# Mutating a nanobody against a thioredoxin domain-containing protein

The target, a thioredoxin domain-containing protein from the Terrabacteria group, possibly one domain of a longer chain: MTEYPKKDFTTGRSIVLLYGGYQNNCNITLSMLYDIEKRHSNINFIKVNTSKYYKVKEKYQIHILPTILYFRDGNLIDKLKGPFNYHQIEQMIQRS

The starting binder, a nanobody (VHH): EVQLVESGGGLVQAGGSLRLSCVASGITLSDEDLAWYRQPPGNERDWVATIEGTSLDYADSVKGRFTVSRDNAKNTLYLQMNSLEPEDTATYYCWDVDEVIWGQGTLVTVSS

Predicted complex (target, then binder):
Amino acid sequence: MTEYPKKDFTTGRSIVLLYGGYQNNCNITLSMLYDIEKRHSNINFIKVNTSKYYKVKEKYQIHILPTILYFRDGNLIDKLKGPFNYHQIEQMIQRS
Amino acid sequence: EVQLVESGGGLVQAGGSLRLSCVASGITLSDEDLAWYRQPPGNERDWVATIEGTSLDYADSVKGRFTVSRDNAKNTLYLQMNSLEPEDTATYYCWDVDEVIWGQGTLVTVSS
Repeated sequence: MTEYPKKDFTTGRSIVLLYGGYQNNCNITLSMLYDIEKRHSNINFIKVNTSKYYKVKEKYQIHILPTILYFRDGNLIDKLKGPFNYHQIEQMIQRS
Repeated sequence: EVQLVESGGGLVQAGGSLRLSCVASGITLSDEDLAWYRQPPGNERDWVATIEGTSLDYADSVKGRFTVSRDNAKNTLYLQMNSLEPEDTATYYCWDVDEVIWGQGTLVTVSS
């Protein structure tokens, strides 16, 4: 996964993990997303540190962390509030 | 309303130089973390550089050739591009990383 802003989420399909510095679930979520990324080379997997880029939470009205946002061509098309499982993430990808 | 407007693109020969400008309105650029991206014809948008406070970071492909700066009095972000190569041909976008907004882009064409 790429750390924002070294990859943007405005082109193509993007899975964006919003995380905070005090969220203790991050390692499990990251491991799961790394595995999913290997099977979806046509999707950009991006992580955003919202302790640093806190306005990203405000822009998309996110109040619970971690949260996964799913974008297509810069449009937010789905959200998944944590905690996650593998099936939920794959279903989100398949639905769009 | 927050707007970013890029300018300064054009046609330049390989080895040449060009300076891009990004003028902001509705925000104070000195308070923001900013980036340049580029989109080569028919390709995905690529990260070029980031300026965060006094911290600068560059993509390996442009390091040593491109320089980011800002002029707070003019509320303007700059990208100085030197030793241009045909591979630098792209539409260049100014990006406010904190607000998640971008401009319309300015086209740079580098001929060999």

The site includes the target's N-terminal loop from Tyr4 to Thr11, Lys52 and Tyr53 in another loop, the helical residues Tyr54, Lys55, Val56, Lys59 and Tyr60, and Asn44 on a strand. It is rich in lysines and aromatic rings, and the nanobody meets it with both its CDR loops and its framework.

Numbering runs sequentially along each chain and follows no antibody scheme. All structures and binding effects here are computed, not measured.

## Asp57Tyr

With Asp57Tyr on the binder, predicted affinity falls sharply relative to the starting design. Asp57, in CDR2, forms a salt bridge with the target's Lys6. Tyrosine is bulkier and uncharged, so it cannot replace that pairing. The variant has no reliable modelled pose, so the lost charge is a likely explanation only. Asp57 stays.

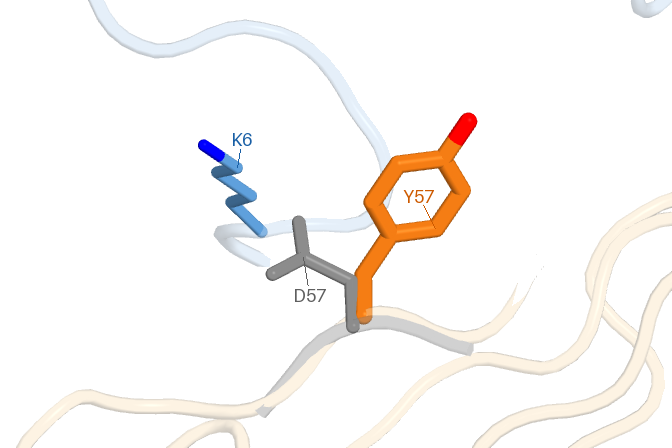
Asp57Tyr beside the target's Lys6, with the old side chain in gray, the new one in orange and target residues in blue. Throughout, dashed lines are the polar contacts of just the one model drawn; the text counts only contacts that most of the models share.

## Asp57Phe

Asp57Phe leaves the nanobody a much weaker predicted binder than the starting design. Phenylalanine offers the target's Lys6 neither a negative charge nor a hydroxyl, and again the complex cannot be placed with confidence. Both rings fare badly, which suggests that the position needs its acid, has little room, or both.

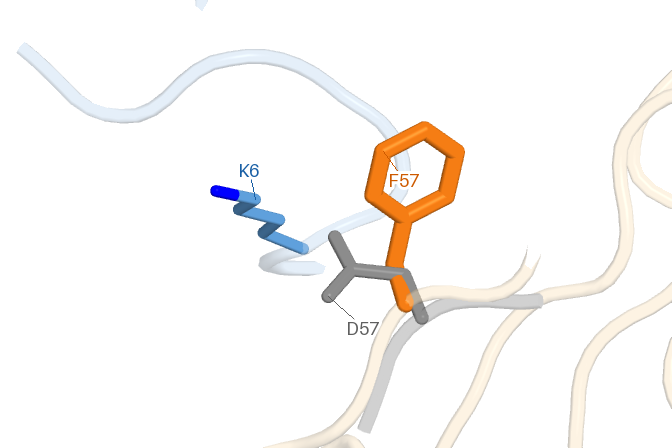
Asp57Phe next to the target's Lys6.

## Thr50Arg

For Thr50Arg, predicted target binding is diminished relative to the starting design. Thr50, in CDR2, only grazes the target's Pro5. The variant's pose is uncertain, but a long, positive side chain may be hard to fit here, with the target's Lys52 nearby. The threonine is kept.

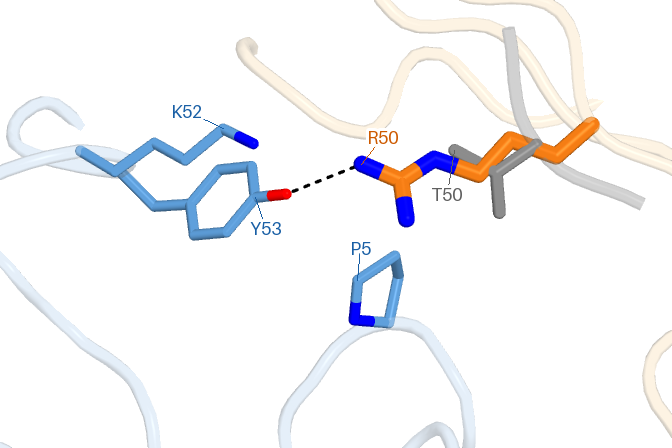
Thr50Arg with the target's Pro5, Lys52 and Tyr53.

## Val100Lys

Val100Lys lowers predicted affinity far below that of the starting design. Val100, in CDR3, rests against the target's Phe9 and Lys59. No dependable pose emerges for the variant. Presumably lysine spoils a compact nonpolar contact while bringing a positive charge close to another one.

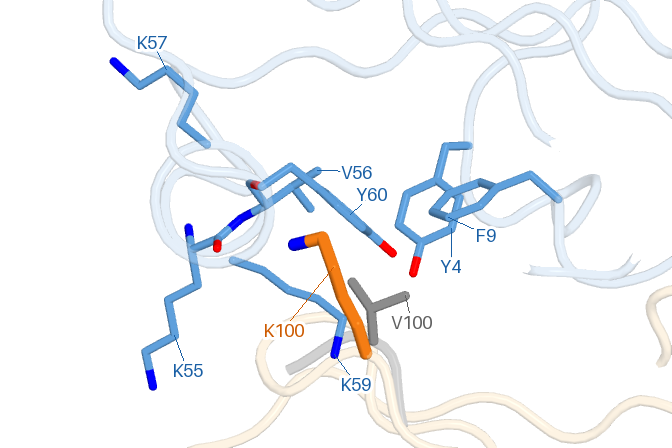
Val100Lys laid onto the earlier design's pose, among target residues including Phe9, Val56, Lys59 and Tyr60.

## Val100Met

Val100Met makes for a weaker predicted binder than the starting design. Methionine is nonpolar and in principle suits the target's Phe9, but it is longer and more flexible than valine, and the binding arrangement is again unresolved. Hydrophobicity alone does not seem to be enough, and the design continues with Val100.

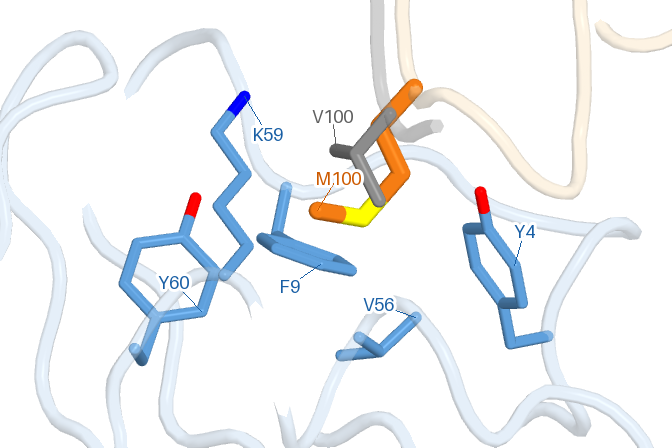
Val100Met near the target's Tyr4, Phe9, Val56, Lys59 and Tyr60.

## Val97Leu

With Val97Leu, predicted target binding is enhanced over the starting design. Val97, in CDR3, lies against the target's Tyr4, Pro5 and Tyr53, and its backbone hydrogen bonds to Tyr4. Leucine keeps all of this. The binder's neighboring Asp98 now also packs against Tyr53, while its Arg45 loses a salt bridge to the target's Asp8.

Since residue 97 has the same partners as before, the gain probably comes from fit: a slightly larger aliphatic group may fill the space among these rings better. This variant becomes the best design so far.

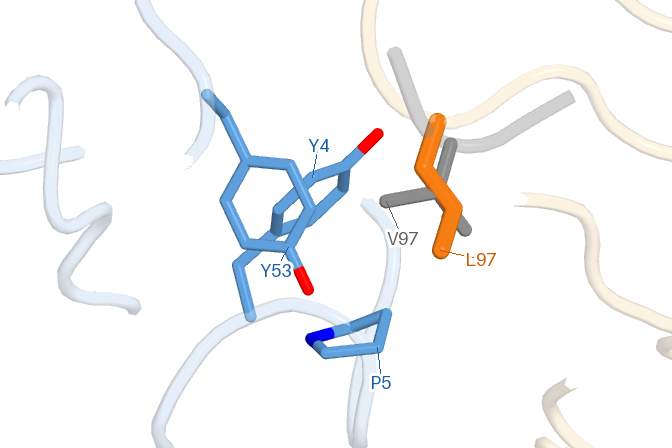
Val97Leu against the target's Tyr4, Pro5 and Tyr53.

## Trp95Asn + Leu97Ala

Trp95Asn + Leu97Ala cuts predicted affinity steeply relative to the best design so far. Trp95, in CDR3, hydrogen bonds to the target's Tyr4 and covers Asp8 and Thr10, while Leu97 contacts Tyr4, Pro5 and Tyr53. Both replacements are much smaller, and the model finds no convincing pose. Lost packing along the target's N-terminal loop is a reasonable guess, though the blame cannot be divided between the mutations. Neither is kept.

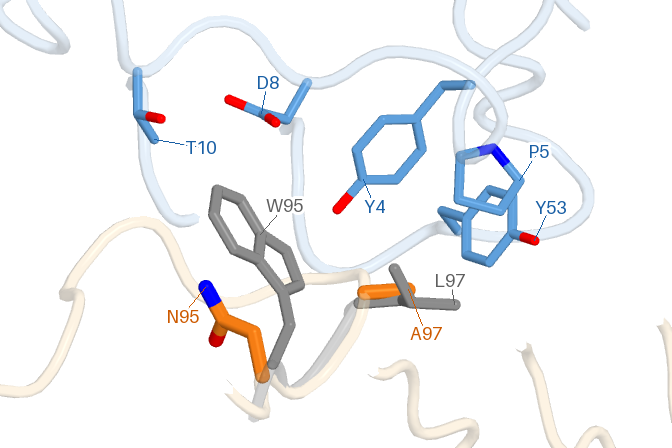
Trp95Asn + Leu97Ala laid onto the earlier design's pose, with the target's Tyr4, Pro5, Asp8, Thr10 and Tyr53.

## Ile101Val

Ile101Val leaves a predicted binder about as good as the best design so far. Ile101, in CDR3, just brushes the target's Lys59, and valine makes no consistent contact with the target. Elsewhere, the binder's Trp47 picks up packing against the target's Pro5. Position 101 appears peripheral, and with no clear gain, isoleucine remains.

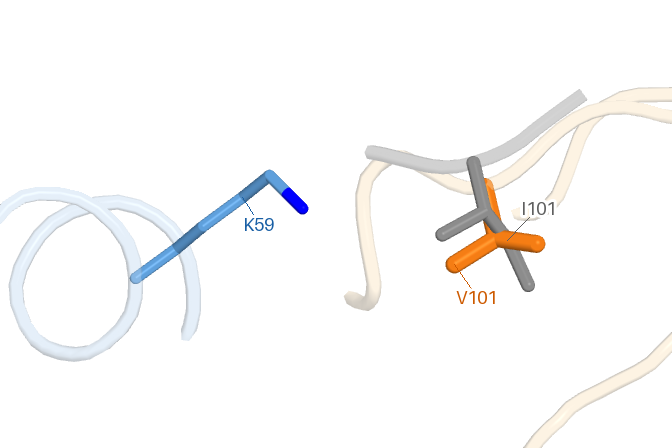
Ile101Val near the target's Lys59.

## Val100Lys + Ile101Ala

For Val100Lys + Ile101Ala, predicted target binding is greatly diminished against the best design so far. Val100's packing with the target's Phe9 and Lys59 and Ile101's marginal contact with Lys59 give way to a complex with no trustworthy pose. Lys100 was very damaging alone, so it is the likelier cause. Shortening its neighbor does not rescue it.

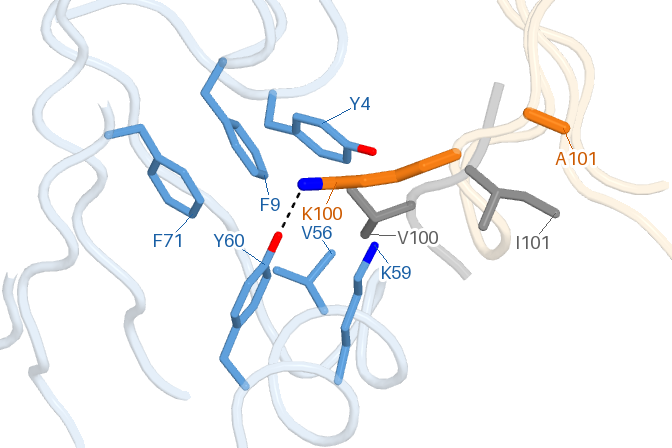
Val100Lys + Ile101Ala with target residues including Phe9, Val56, Lys59 and Tyr60.

## Glu52Ser

With Glu52Ser, predicted affinity drops far below the best design so far. Glu52, in CDR2, forms a salt bridge with the target's Lys52 and a hydrogen bond with Tyr53. Serine is neutral and probably too short to reach either, although the variant's pose is too uncertain to confirm this. As at position 57, an acid paired with a target lysine looks important.

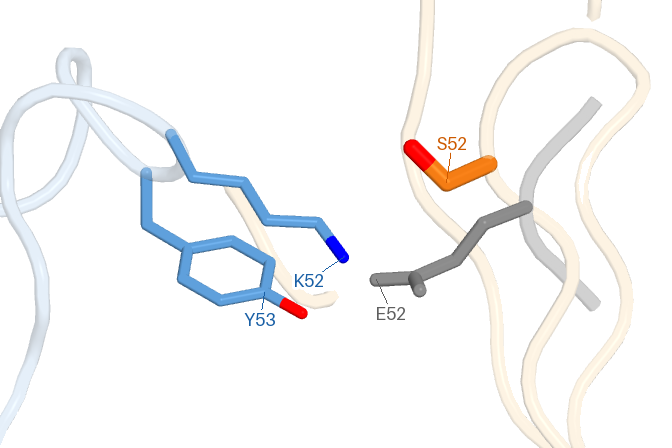
Glu52Ser facing the target's Lys52 and Tyr53.

## Glu99Met

Glu99Met yields a stronger predicted binder than the best design so far. Glu99, in CDR3, forms a salt bridge with the target's Lys55, whereas methionine only skims Lys55 and Lys59. Meanwhile, the backbone of the binder's Val100 gains a hydrogen bond to Lys59, and its Arg45 regains the salt bridge to the target's Asp8.

So not every salt bridge is worth keeping. Exposed ion pairs often contribute little because water competes for both charges, and removing this one may let CDR3 settle more favorably. Met99 is carried forward with Leu97.

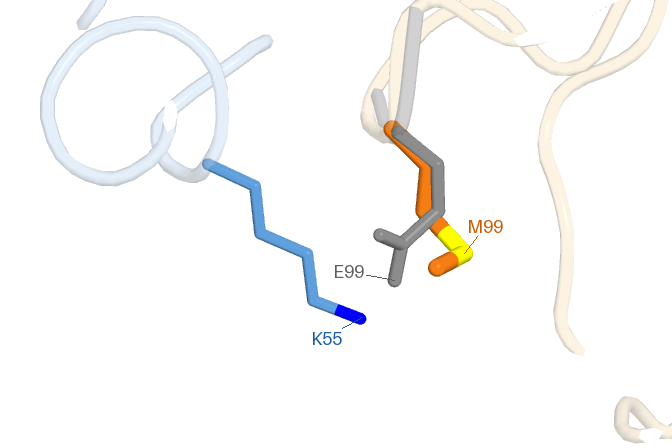
Glu99Met beside the target's Lys55.

## Asp57Ser + Trp95Phe

With Asp57Ser + Trp95Phe, predicted target binding is diminished relative to the best design so far. Ser57 gives up the salt bridge to the target's Lys6 and has no lasting contact in its place. Phe95 packs against the target's Tyr4, whereas Trp95 lay on Asp8 and Thr10. The binder's Trp102 now packs against Asp8 and hydrogen bonds to Thr10.

The binder's Glu32 also gains a salt bridge to the target's Lys55, but its Arg45 loses bonds to Lys7 and Asp8, and its Asp98 leaves Tyr53. Earlier results at position 57 make the missing acid a suspect, though this pair cannot prove it. Both mutations are set aside.

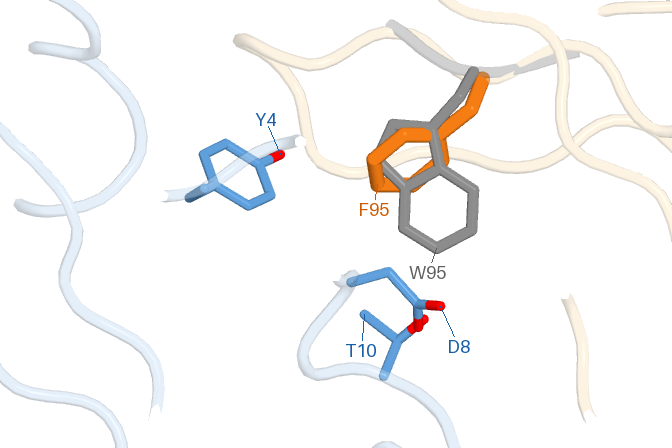
The Trp95Phe mutation of this variant, with the target's Tyr4, Asp8 and Thr10.

## Thr50Trp + Trp95Asn

Thr50Trp + Trp95Asn brings a large decrease in predicted affinity from the best design so far. Trp50 packs against the target's Pro5, which threonine hardly reached. Asn95 gives up the packing on Asp8 and Thr10 and makes only a faint contact with Tyr4, while the binder's Trp102 again engages Asp8 and Thr10.

The salt bridge from the binder's Asp57 to Lys6 disappears, as does the hydrogen bond from its Val100 backbone to Lys59. Bulk at 50 may disturb CDR2, or asparagine at 95 may leave a gap. Neither effect is isolated, and neither mutation is kept.

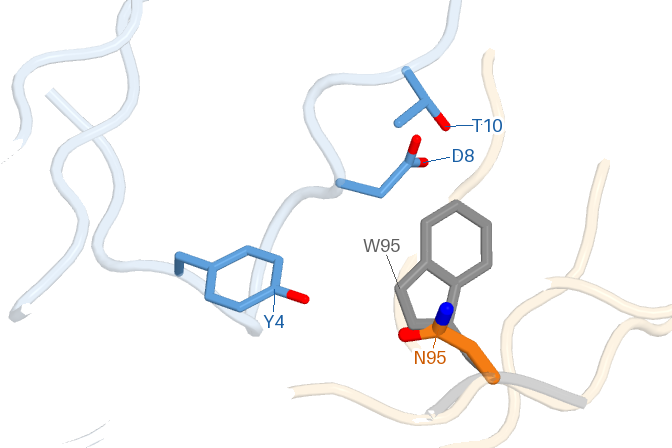
The Trp95Asn mutation of this variant, with the target's Tyr4, Asp8 and Thr10.

## Glu52Tyr + Asp57Trp

Glu52Tyr + Asp57Trp leaves a far weaker predicted binder than the best design so far. Large neutral rings replace the CDR2 acids that pair with the target's Lys52 and Lys6, and no credible pose results. Aromatic rings can interact favorably with lysines, but they seem to be poor substitutes here, in line with the single mutations at both positions.

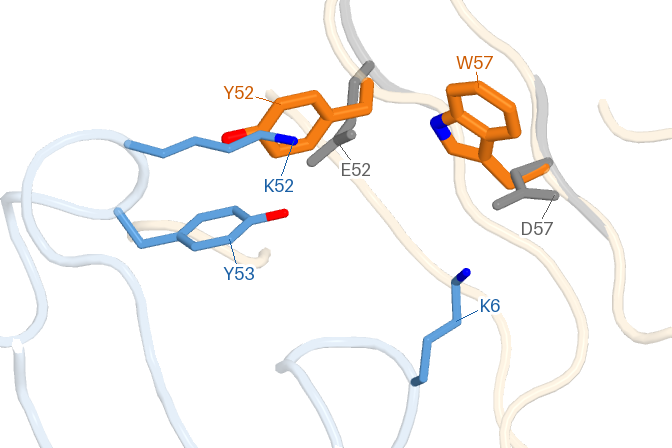
Glu52Tyr + Asp57Trp laid onto the earlier design's pose, with the target's Lys6, Lys52 and Tyr53.

## Trp95Phe + Met99Leu

For Trp95Phe + Met99Leu, predicted target binding is enhanced over the best design so far. Position 95 again trades the target's Asp8 and Thr10 for Tyr4. The binder's Trp102 packs against Asp8 and swaps its packing on Thr10 for a hydrogen bond. Leu99 makes a backbone hydrogen bond to the target's Lys59, which methionine only skimmed, while the binder's Arg45 loses its salt bridge to Asp8.

The smaller ring may suit Tyr4 while leaving room for Trp102, and leucine may help position the CDR3 backbone. Neither mutation is tested alone, so they share the credit, and both are carried forward. The result also suggests that Ser57 was the liability when Phe95 appeared earlier.

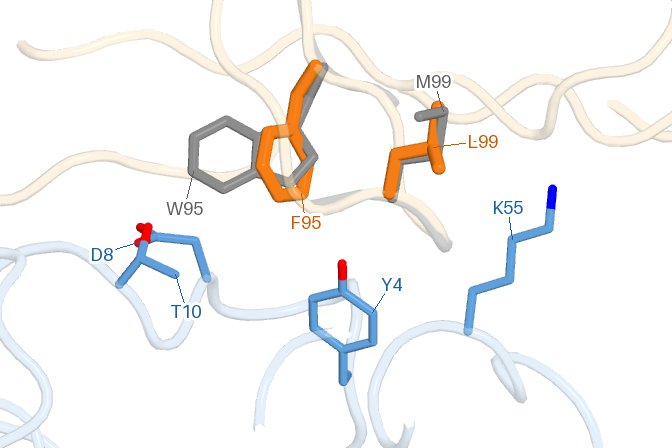
Trp95Phe + Met99Leu with the target's Tyr4, Asp8, Thr10 and Lys55.

## Val100Ile

Val100Ile decreases predicted affinity relative to the best design so far. Isoleucine keeps valine's packing against the target's Phe9 and Lys59 and also reaches Val56. Away from the mutation, the binder's Glu44 loses a hydrogen bond to the target's Asn44.

The local contacts do not explain the decline. Lysine, methionine and isoleucine are all larger than valine, however, so limited room could account for every result at this position. Val100 stays.

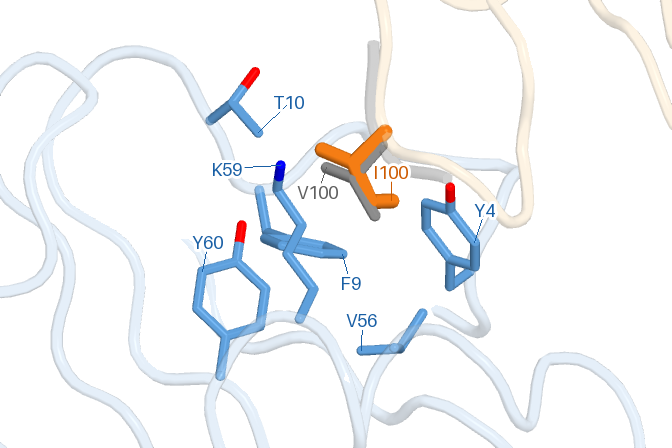
Val100Ile among target residues including Phe9, Val56, Lys59 and Tyr60.

## The resulting design

The best design overall carries Trp95Phe + Val97Leu + Glu99Leu, all in CDR3. It is predicted to bind far better than the starting nanobody, with a confidently modelled interface.

Its sequence: EVQLVESGGGLVQAGGSLRLSCVASGITLSDEDLAWYRQPPGNERDWVATIEGTSLDYADSVKGRFTVSRDNAKNTLYLQMNSLEPEDTATYYCFDLDLVIWGQGTLVTVSS

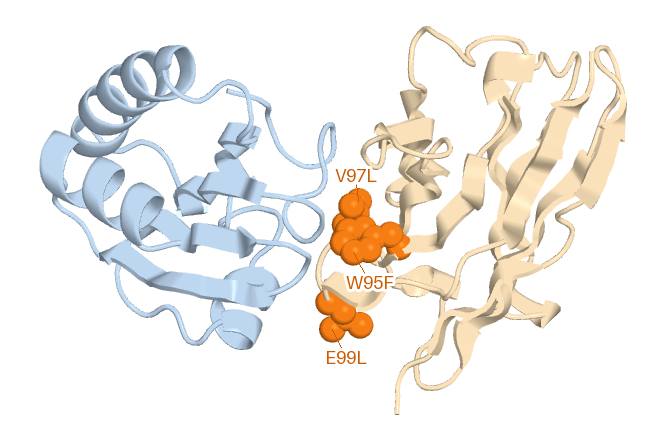
The whole final complex, with the target in pale blue, the binder in pale orange and the side chains that differ from the start as orange spheres.

## What this target wants from a binder

The predictions favor acids at the binder's CDR2 positions 52 and 57: glutamate for the target's Lys52 and Tyr53, and aspartate for Lys6. Every variant that replaces either one does worse.

In CDR3, they favor nonpolar side chains of the right size: leucine at 97 against the target's Tyr4, Pro5 and Tyr53, and valine at 100 against Phe9 and Lys59. Phenylalanine at 95, on Tyr4, does well together with leucine at 99, a position that does not need its salt bridge to Lys55. The binder's Asp98 contacts the target from Tyr53 to Lys55, and position 101 tolerates a small trim.

The binder's framework residues Tyr37, Glu44, Arg45, Trp47 and Trp102 hold the target's loop from Pro5 to Thr11. None is mutated here, so their importance is inferred from contacts alone.

The predictions argue against neutral replacements for the CDR2 acids, arginine at 50 and side chains larger than valine at 100, especially lysine. Asparagine at 95 also looks unfavorable, though it appears only alongside other mutations.